The target is a bacterial CASTOR ACT domain-containing protein.

Target sequence: MKLHLMGHPQDLAIVRLDPDTTPDWDFRVGPFATITWTDTETSVVTLAAAVPPGLRTEGPFRAVEVAGPLEFGMYGVMAQILGPLVDARISVLAMSTFDTDWILVQSHELEAAAQAWRRGGLIYTATTLFGSTA

Starting minibinder sequence: EVISMTLKELLEYAKKLAKNYYKKHGKLNFKFEVFLSDGSKVEIEARNGKYYSREFDADYYER

Computed backbone of the complex, before any changes:
């Protein structure tokens, strides 16, 4: 089966908080959000528009989802996704969930990433919202 | 490389994706552009509860 990637239209940001910090805003919004704790930081990925002002952030990023749940035991999925981007020198953040894989790319690089994926033989869906997103 | 999928089959697949997206994310207006490696594309637009589609063959006239 050929891999299918779905690009989400929302800008995301990565927020760096001090270790042992709990975000004090509703960060579980948008198509994709994470929180990661280490000994040295609390890192939050969330909808860029939802991030309070004044926080240390990086972005914007766009989230790219591998469409549909992946079966356990499939191999080479991430290599197929990342290989074309290495050749195009596009940096990513990659993470896996129970159902599938997610890739974050800088928003200004998403078009180039999509072209690299298409040349690599993947199906890519670009999503655009218009009108009110209420 | 194309996995034996015609533009018509791609259109049907894209419609299914759009309906699922609409169900998951509420009654949004959105457009999907689904691109294949051979340069062909299918567009699905959901607007005011109605779906519209267009097919774009590979750029044969540019090759």
């Amino acid at each position: 089966m050929k891999l299918h990637l779905m690009g989400h239209p929302q800008d995301l940001a990565i927020v760096r908080l001090d270790p042992d910090t709990t975000p004090d805003w509703d960060f579980r919004v948008g198509p994709f959000a994470t929180i990661t704790w280490t000994d040295t930081e609390t890192s939050v990925v969330t909808l860029a528009a939802a991030v309070p002002p004044g926080l240390r952030t990086e972005g914007p990023f766009r989230a790219v989802e591998v469409a549909g749940p992946l079966e356990f035991g499939m191999y080479g999925v991430m290599a197929q996704i990342l290989g074309p981007l290495v050749d195009a020198r596009i940096s990513v953040l990659a993470m896996s969930t129970f159902d599938t894989d997610w890739i974050l790319v800088q928003s200004h690089e998403l078009e180039a990433a999509a072209q690299a994926w298409r040349r690599g033989g993947l199906i890519y869906t670009a999503t655009t919202l218009f009108g009110s997103t209420a | 490389e194309v996995i034996s999928m015609t533009l018509k089959e791609l259109l049907e697949y894209a419609k299914k994706l759009a309906k699922n997206y609409y169900k998951k994310h509420g009654k949004l207006n959105f457009k999907f552009e689904v691109f294949l490696s051979d340069g062909s594309k299918v567009e699905i637009e959901a607007r005011n509860g109605k779906y519209y589609s267009r097919e774009f063959d590979a750029d044969y006239y540019e090759r």

All structures and binding changes here are computed predictions, and none was measured in the lab.

Round 1 is E1R+K31S+F32S, and against the target this form is predicted to perform far worse than the parent sequence, which for now is the starting design. Binder F32 rests on target M6, T125 and T127, and the backbone of neighbouring K31 hydrogen-bonds to that of target T128. Binder E1 has no steady contact. The variant cannot be placed reliably, plausibly because serine leaves the phenyl ring's space empty.

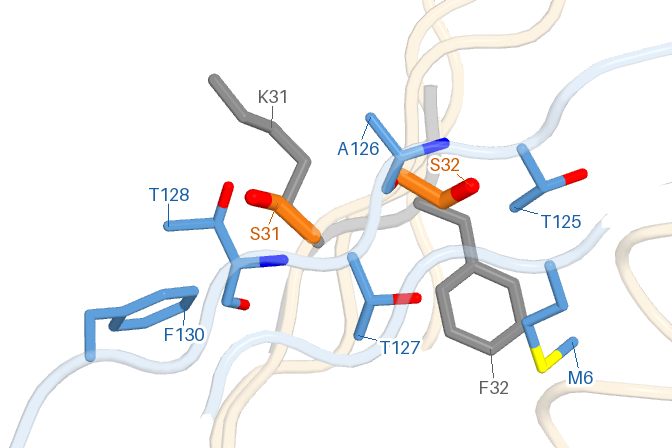
K31S+F32S laid onto the parent's pose near target M6, T125, T127 and T128, with old side chains gray, new ones orange and target residues blue. Only one of the repeated predictions is pictured each time, with dashes for its possible hydrogen bonds; only those that persist from model to model count as bonds in the text.

In round 2, the I3L+S4N+Y13F+Y51F variant is expected to bind more avidly than the parent sequence. Binder L3 keeps the loop's contact with target K2 and adds I123. In the first helix, F13 gives up tyrosine's hydrogen bond to target H4 but still lies against it, and binder Y21 picks up target M6. Binder N4 only grazes target K2, and position 51 stays off the interface. Extra nonpolar contact may be what helps. All four mutations carry forward.

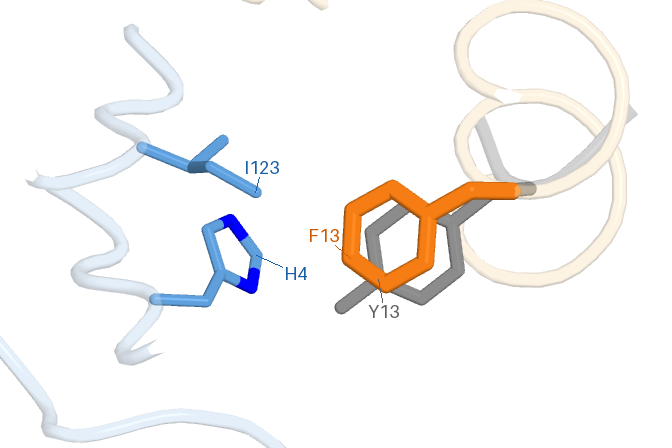
Y13F beside target H4 and I123.

Round 3 tries L3I+L17K+F35Y+F56Y, and the predicted outcome for target engagement is a loss. Binder L17 lies across target H4, M6 and T125, whereas lysine retains only M6 and bonds to the backbone of target A67. Binder position 3 trades target K2 and I123 for M1. Y35 keeps the old ring's contacts, and Y56 makes none steadily. Putting a charge where leucine fitted may cost something, and the parent sequence stays.

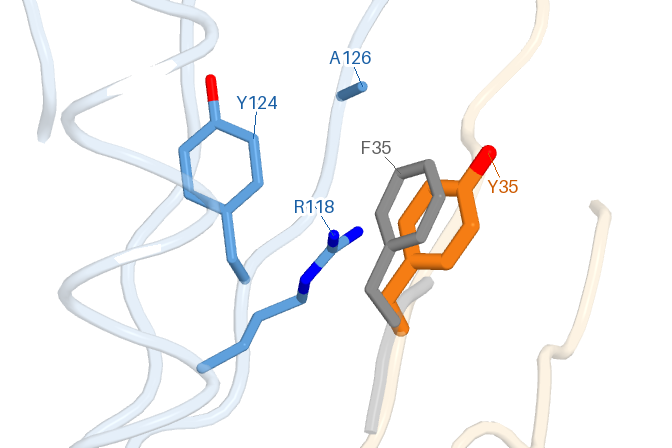
F35Y with target R118, Y124 and A126.

With L3I+F13Y+L17K+F35Y installed in round 4, the design is modelled as a binder roughly equivalent to the parent sequence. Binder I3 again meets target M1 and Y35 behaves as before, while K17 only brushes target M6 and Y21 leaves it. Binder Y13 restores the hydrogen bond to target H4. That might offset a cost of the mutations shared with round 3, but F56Y is also absent, so the comparison is not clean. Nothing is kept.

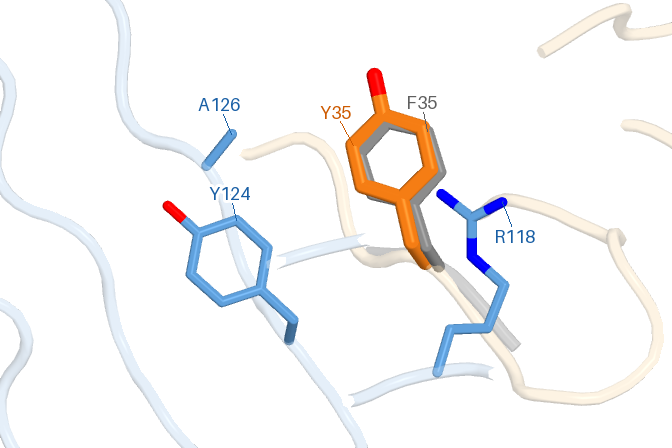
F35Y alongside target R118, Y124 and A126.

In round 5, the F30A+K31S+F32E+S37T form is predicted to perform far worse than the parent sequence. No dependable binding position emerges. Binder F30 starts with only light contact to target T128 through F130, and S37 with target R118, so suspicion falls on F32E, which would push a carboxylate against target M6, T125 and T127. This round shares K31S with round 1, however, so position 32 cannot take the blame alone.

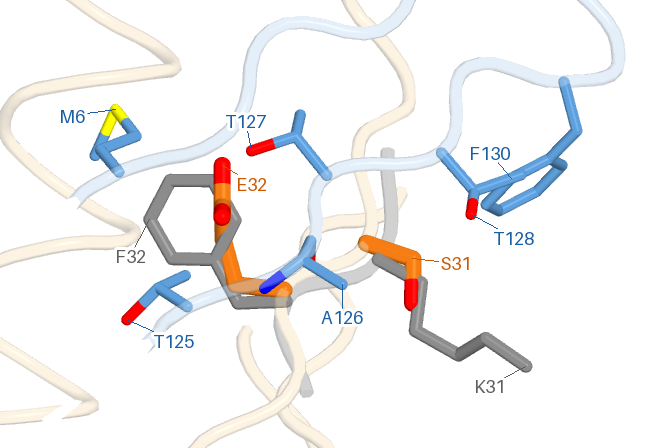
K31S+F32E laid onto the parent's pose near target M6, T125, T127 and T128.

Round 6 gives Y21F+F32M+L36R+R47L, a variant expected to bind less avidly than the parent sequence. Binder M32 holds target T125 and T127 but loses M6, and R36 loses leucine's faint contact with target R118, perhaps through charge repulsion. Binder L47 still meets target F130. Binder F21 actually spreads from target M6 onto P9, T127 and L129, so a wider footprint does not guarantee a better prediction. The set is dropped.

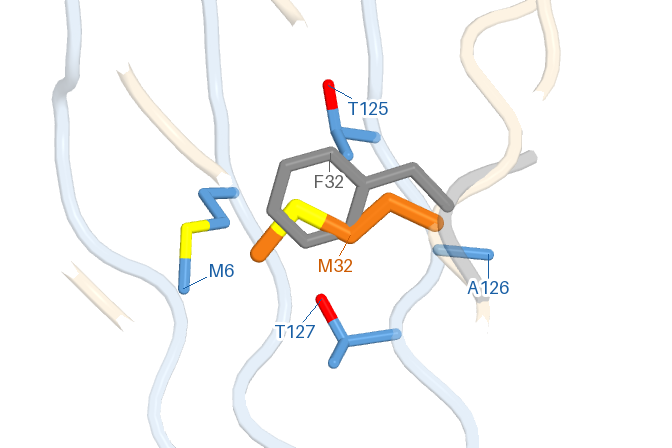
F32M with target M6, T125 and T127.

For V34T+F35Y in round 7, the computed outcome is essentially no change in engagement. Threonine is close to valine in shape, and binder T34 stays against target T125 while adding a hydrogen bond to it. Binder Y35 remains on target R118 but loses the backbone bond to Y124. The two effects may cancel, and the parent sequence is retained.

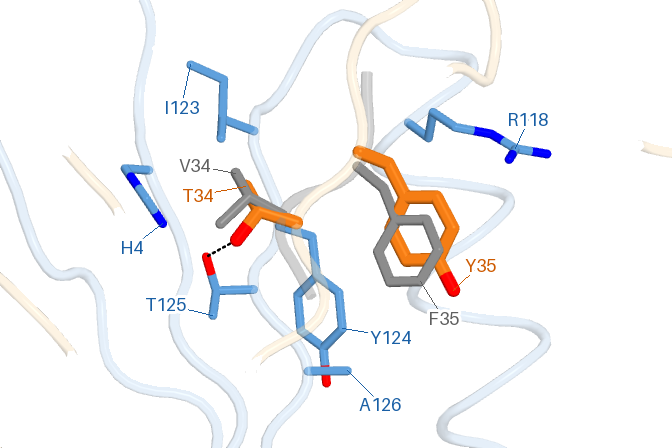
V34T+F35Y with target R118, Y124 and T125.

With N29Y+L36Q installed in round 8, the design is predicted to be a far superior binder. At the start of the binder's first strand, Y29 keeps the backbone bond and packing with target F130, though asparagine's bond to the G131 backbone goes. At the other end, Q36 skims target R118 and L122, and elsewhere binder V2 settles on target K2. An aromatic ring may suit F130 better than a small amide does, but neither mutation is tested alone. Both enter the parent sequence.

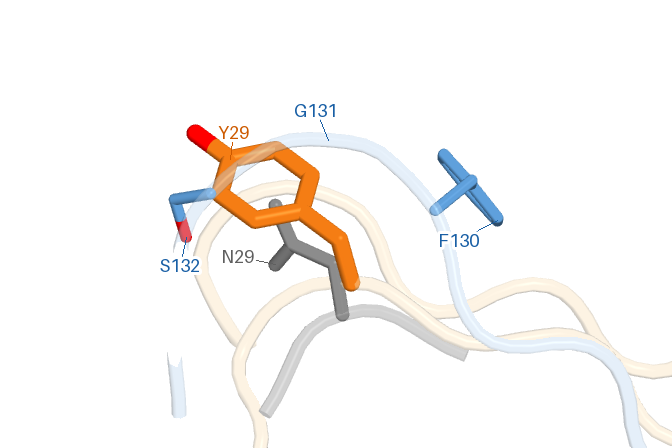
N29Y beside target F130, G131 and S132.

Round 9 is L17V+K24R, and this form is predicted to perform worse than the parent sequence. Binder R24 makes a salt bridge with target E65, where lysine had no lasting contact. The shorter V17 keeps target H4 but no longer reaches T125. In this background the new charge pair apparently does not pay for the lost packing.

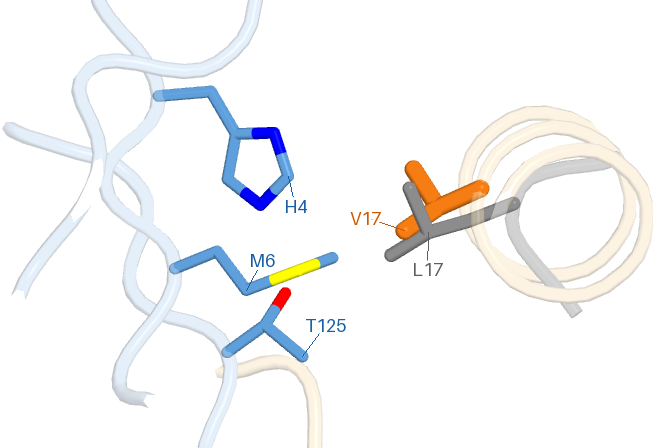
L17V with target H4, M6 and T125.

In round 10, the K24R+K27I+V34T variant is expected to bind less avidly than the parent sequence. Binder R24 again pairs with target E65, and I27 gains a contact with target L129. Binder T34 exchanges valine's packing on target T125 for a hydrogen bond. Most of this looks favorable, so the contacts do not readily explain the decline. The parent sequence stands.

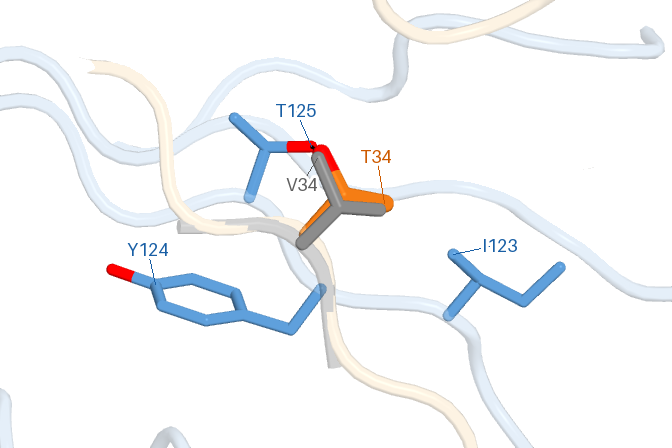
V34T beside target I123, Y124 and T125.

Round 11 combines N4R+Y21I+F32Y+F35Y, and the predicted outcome for engagement is a large loss. In the parent sequence, N4 hydrogen-bonds to target K2, Y21 covers target M6 and L129, F32 sits on target M6, T125 and T127, and F35 meets target R118 and Y124. The variant has no trustworthy pose to compare. A hydroxyl crowded in at position 32 or the missing ring at 21 could each contribute.

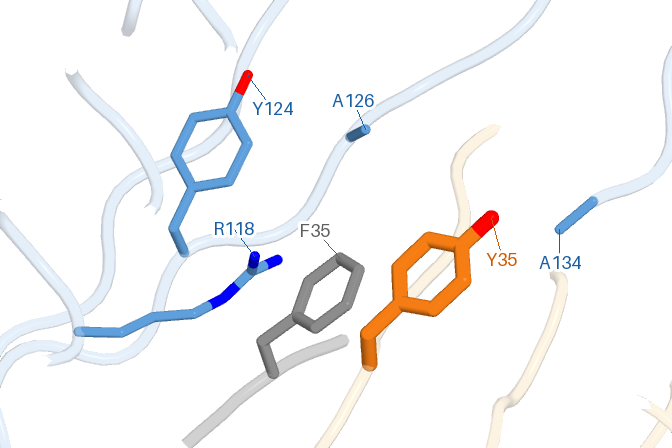
F35Y with target R118, Y124, A126 and A134.

With L17V+K24R+F32M+V34T installed in round 12, the design is modelled as a superior binder, and it becomes the parent sequence. Binder V17 keeps target H4, R24 bridges to target E65, and T34 hydrogen-bonds to target T125. Binder M32 lies on target T125 and T127 without phenylalanine's M6 contact, and Y21 gains target T127.

Every one of these mutations has appeared in a losing set. Relative to round 9, adding F32M+V34T turns a loss into a gain. My reading is that positions 17, 32 and 34 share the space around target T125, so a flexible methionine and a polar threonine may fit well once leucine is trimmed.

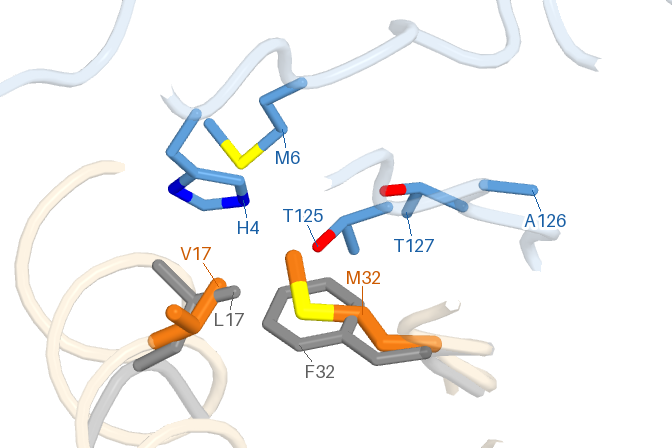
L17V+F32M with target H4, M6, T125 and T127.

In round 13, the Y21V+Y29F+F30I+R63M form is predicted to perform far worse than the parent sequence. The binder shifts on the target: position 21 moves from target T127 to L129, F13 and V17 leave target H4, and N4 loses its bond to target K2. Binder F29 still holds target F130, I30 meets target L129, and M63 stays clear. Removing the large ring at 21 may unseat the helix, and a new salt bridge from binder K16 to target E65 does not rescue the design.

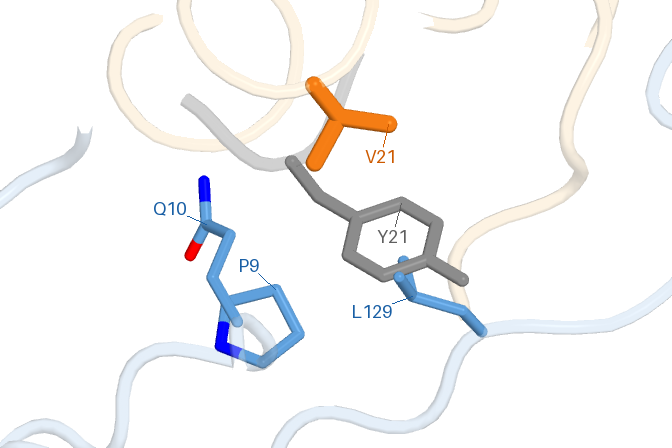
Y21V near target P9, Q10 and L129, with the old binder laid onto the new pose.

Round 14 gives V17L+Y29N+D57P+E62R, which is expected to bind less avidly than the parent sequence. Binder L17 meets target M6 and T125 in place of H4, N29 keeps the same kinds of contact with target F130, and K27 comes off target L129. The result fits a preference for a ring at 29 and for valine alongside M32 and T34. The loop mutations at 57 and 62 make no steady target contact, though they could affect the fold.

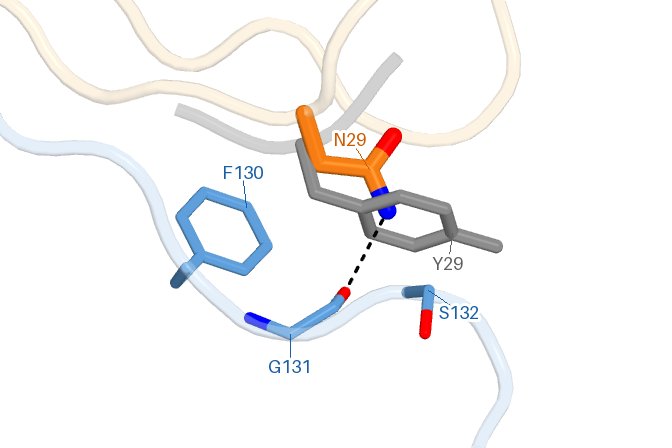
Y29N beside target F130, G131 and S132.

For V17Y+T34V in round 15, the computed outcome is a large loss of engagement. Binder Y17 leaves target H4 for A67, while V34 replaces the hydrogen bond to target T125 with simple packing. Valine at 34 served in earlier parents, so the likelier problem is a tyrosine too bulky for the space beside target H4.

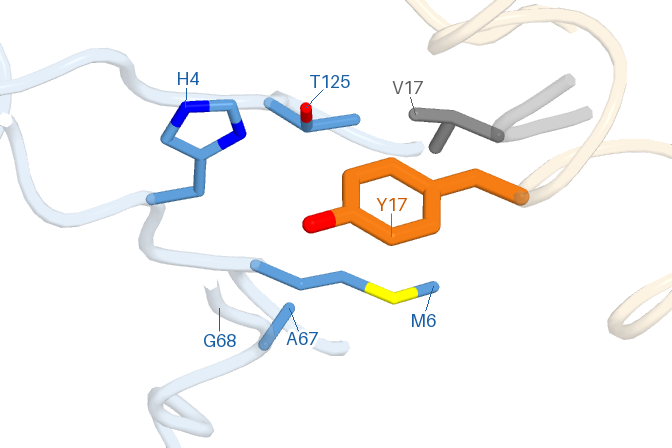
V17Y with target H4, M6, A67 and T125.

With E33Q+F35V installed in round 16, the design is predicted to be an equivalent binder, and neither mutation is kept. Binder Q33 preserves the backbone bond to target A126. Binder V35 preserves the one to target Y124 and nestles against R118 and Y124, while binder S37 gains a hydrogen bond to R118. Strand pairing uses main-chain atoms, which probably explains the tolerance.

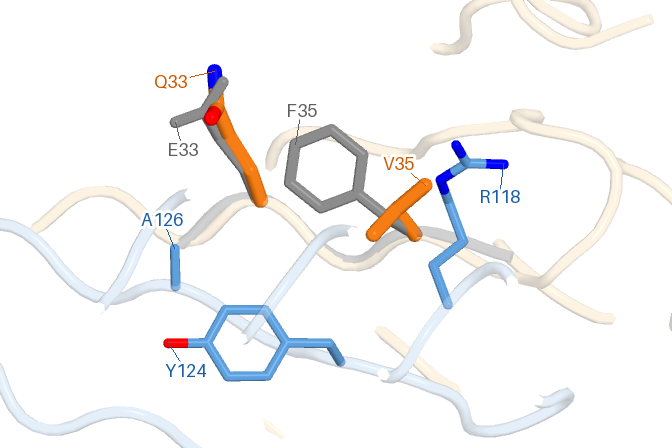
E33Q+F35V with target R118, Y124 and A126.

In round 17, the V2F+K27A+F35Y form is predicted to perform on a par with the parent sequence. Binder F2 makes fuller contact with target K2, A27 retains just a trace of lysine's contact with target L129, and Y35 reproduces phenylalanine's interactions. A small gain and a small loss in the loops may balance. The parent sequence is unchanged.

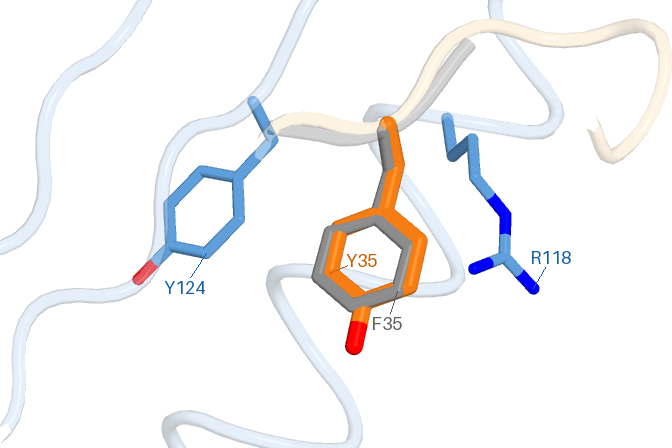
F35Y beside target R118 and Y124.

Round 18 is V2S+H25Y+A46V, a variant expected to bind more avidly than the parent sequence. At the end of the binder's helix, Y25 lies against target H8, which histidine had only grazed, and binder M32 now reaches target M6. Binder S2 loses a faint contact with target K2, and position 46 remains marginal to target F130. The larger ring at 25 is the most visible explanation, although it is not isolated. All three mutations carry forward.

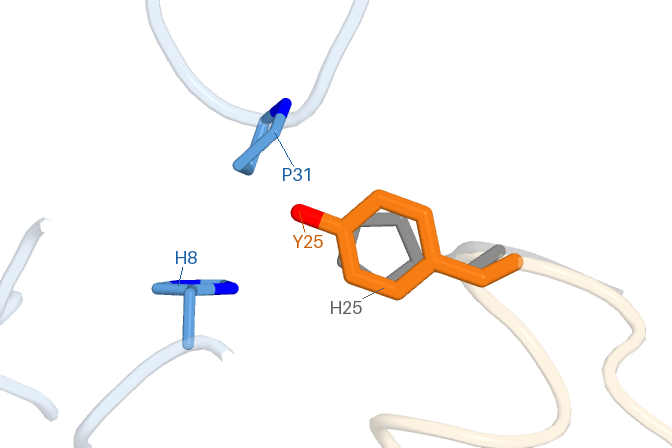
H25Y with target H8 and P31.

Round 19 tries L3D+Y21V+Y29R+E45S, and the predicted outcome for engagement is a large loss. Binder V21 scarcely reaches target M6 and T127, and S45 lets go of target F130, although R29 stays on it and D3 meets target K2. Packing also disappears between binder Y25, K27 and M32 and target H8, L129 and M6, respectively. New hydrogen bonds from the helix to target H8 and Q10 do not compensate. As in round 13, Y21V comes with loss of Y29, so either may be responsible.

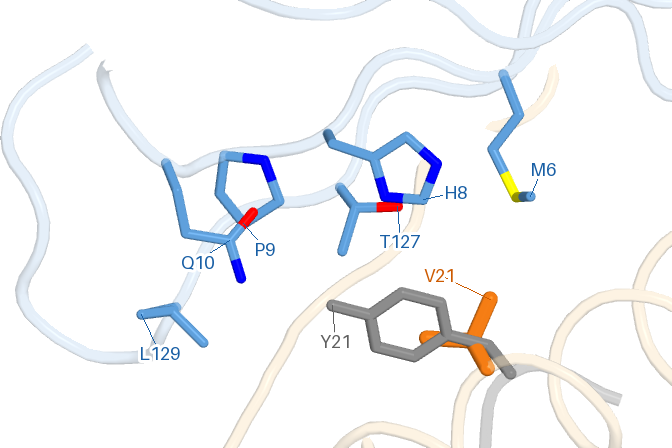
Y21V with target M6, H8, T127 and L129.

The best design overall comes from round 18 and is predicted to bind far better than the start. It carries V2S+I3L+S4N+Y13F+L17V+K24R+H25Y+N29Y+F32M+V34T+L36Q+A46V+Y51F.

Its sequence is: ESLNMTLKELLEFAKKVAKNYYKRYGKLYFKMETFQSDGSKVEIEVRNGKFYSREFDADYYER

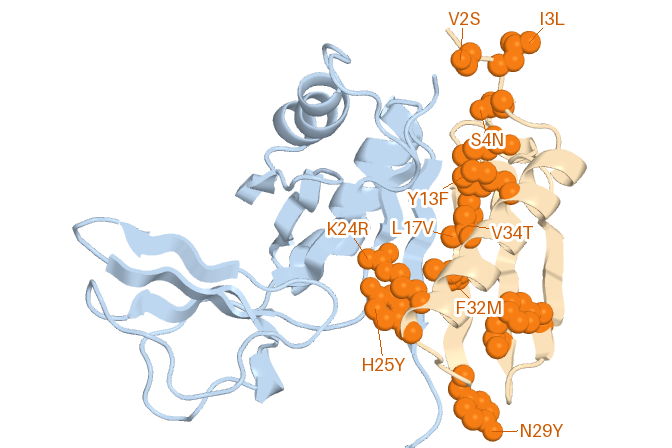
The whole final complex, with the target pale blue, the binder pale orange and side chains that differ from the start as orange spheres.

For this target, the predictions favor a binder strand that pairs with the target's own, with the backbones of binder positions 29, 31, 33 and 35 bonding to target F130, T128, A126 and Y124. Along that strand they favor tyrosine at 29, which shares target F130 with binder E45 and R47, and a sizeable nonpolar side chain at 32, phenylalanine or methionine, over target M6, T125 and T127. Methionine does best together with binder V17, T34 and R24, the last two supplying a hydrogen bond to target T125 and a salt bridge to target E65, so treat those as a set. Binder positions 33 and 35 look more forgiving, with glutamine tolerated at the first and tyrosine or valine at the second.

On the binder's helix, the predictions favor an aromatic ring at 13 and a compact aliphatic residue at 17 against target H4, tyrosine at 21 over target M6 and T127, and tyrosine at 25 against target H8. The mutations to avoid, all judged in combination with others, are serine, glutamate or tyrosine at 32, serine at 31, valine or isoleucine at 21, tyrosine at 17, and replacement of Y29. An added hydrogen bond or salt bridge is seldom enough to improve predicted binding when the surrounding packing gives way.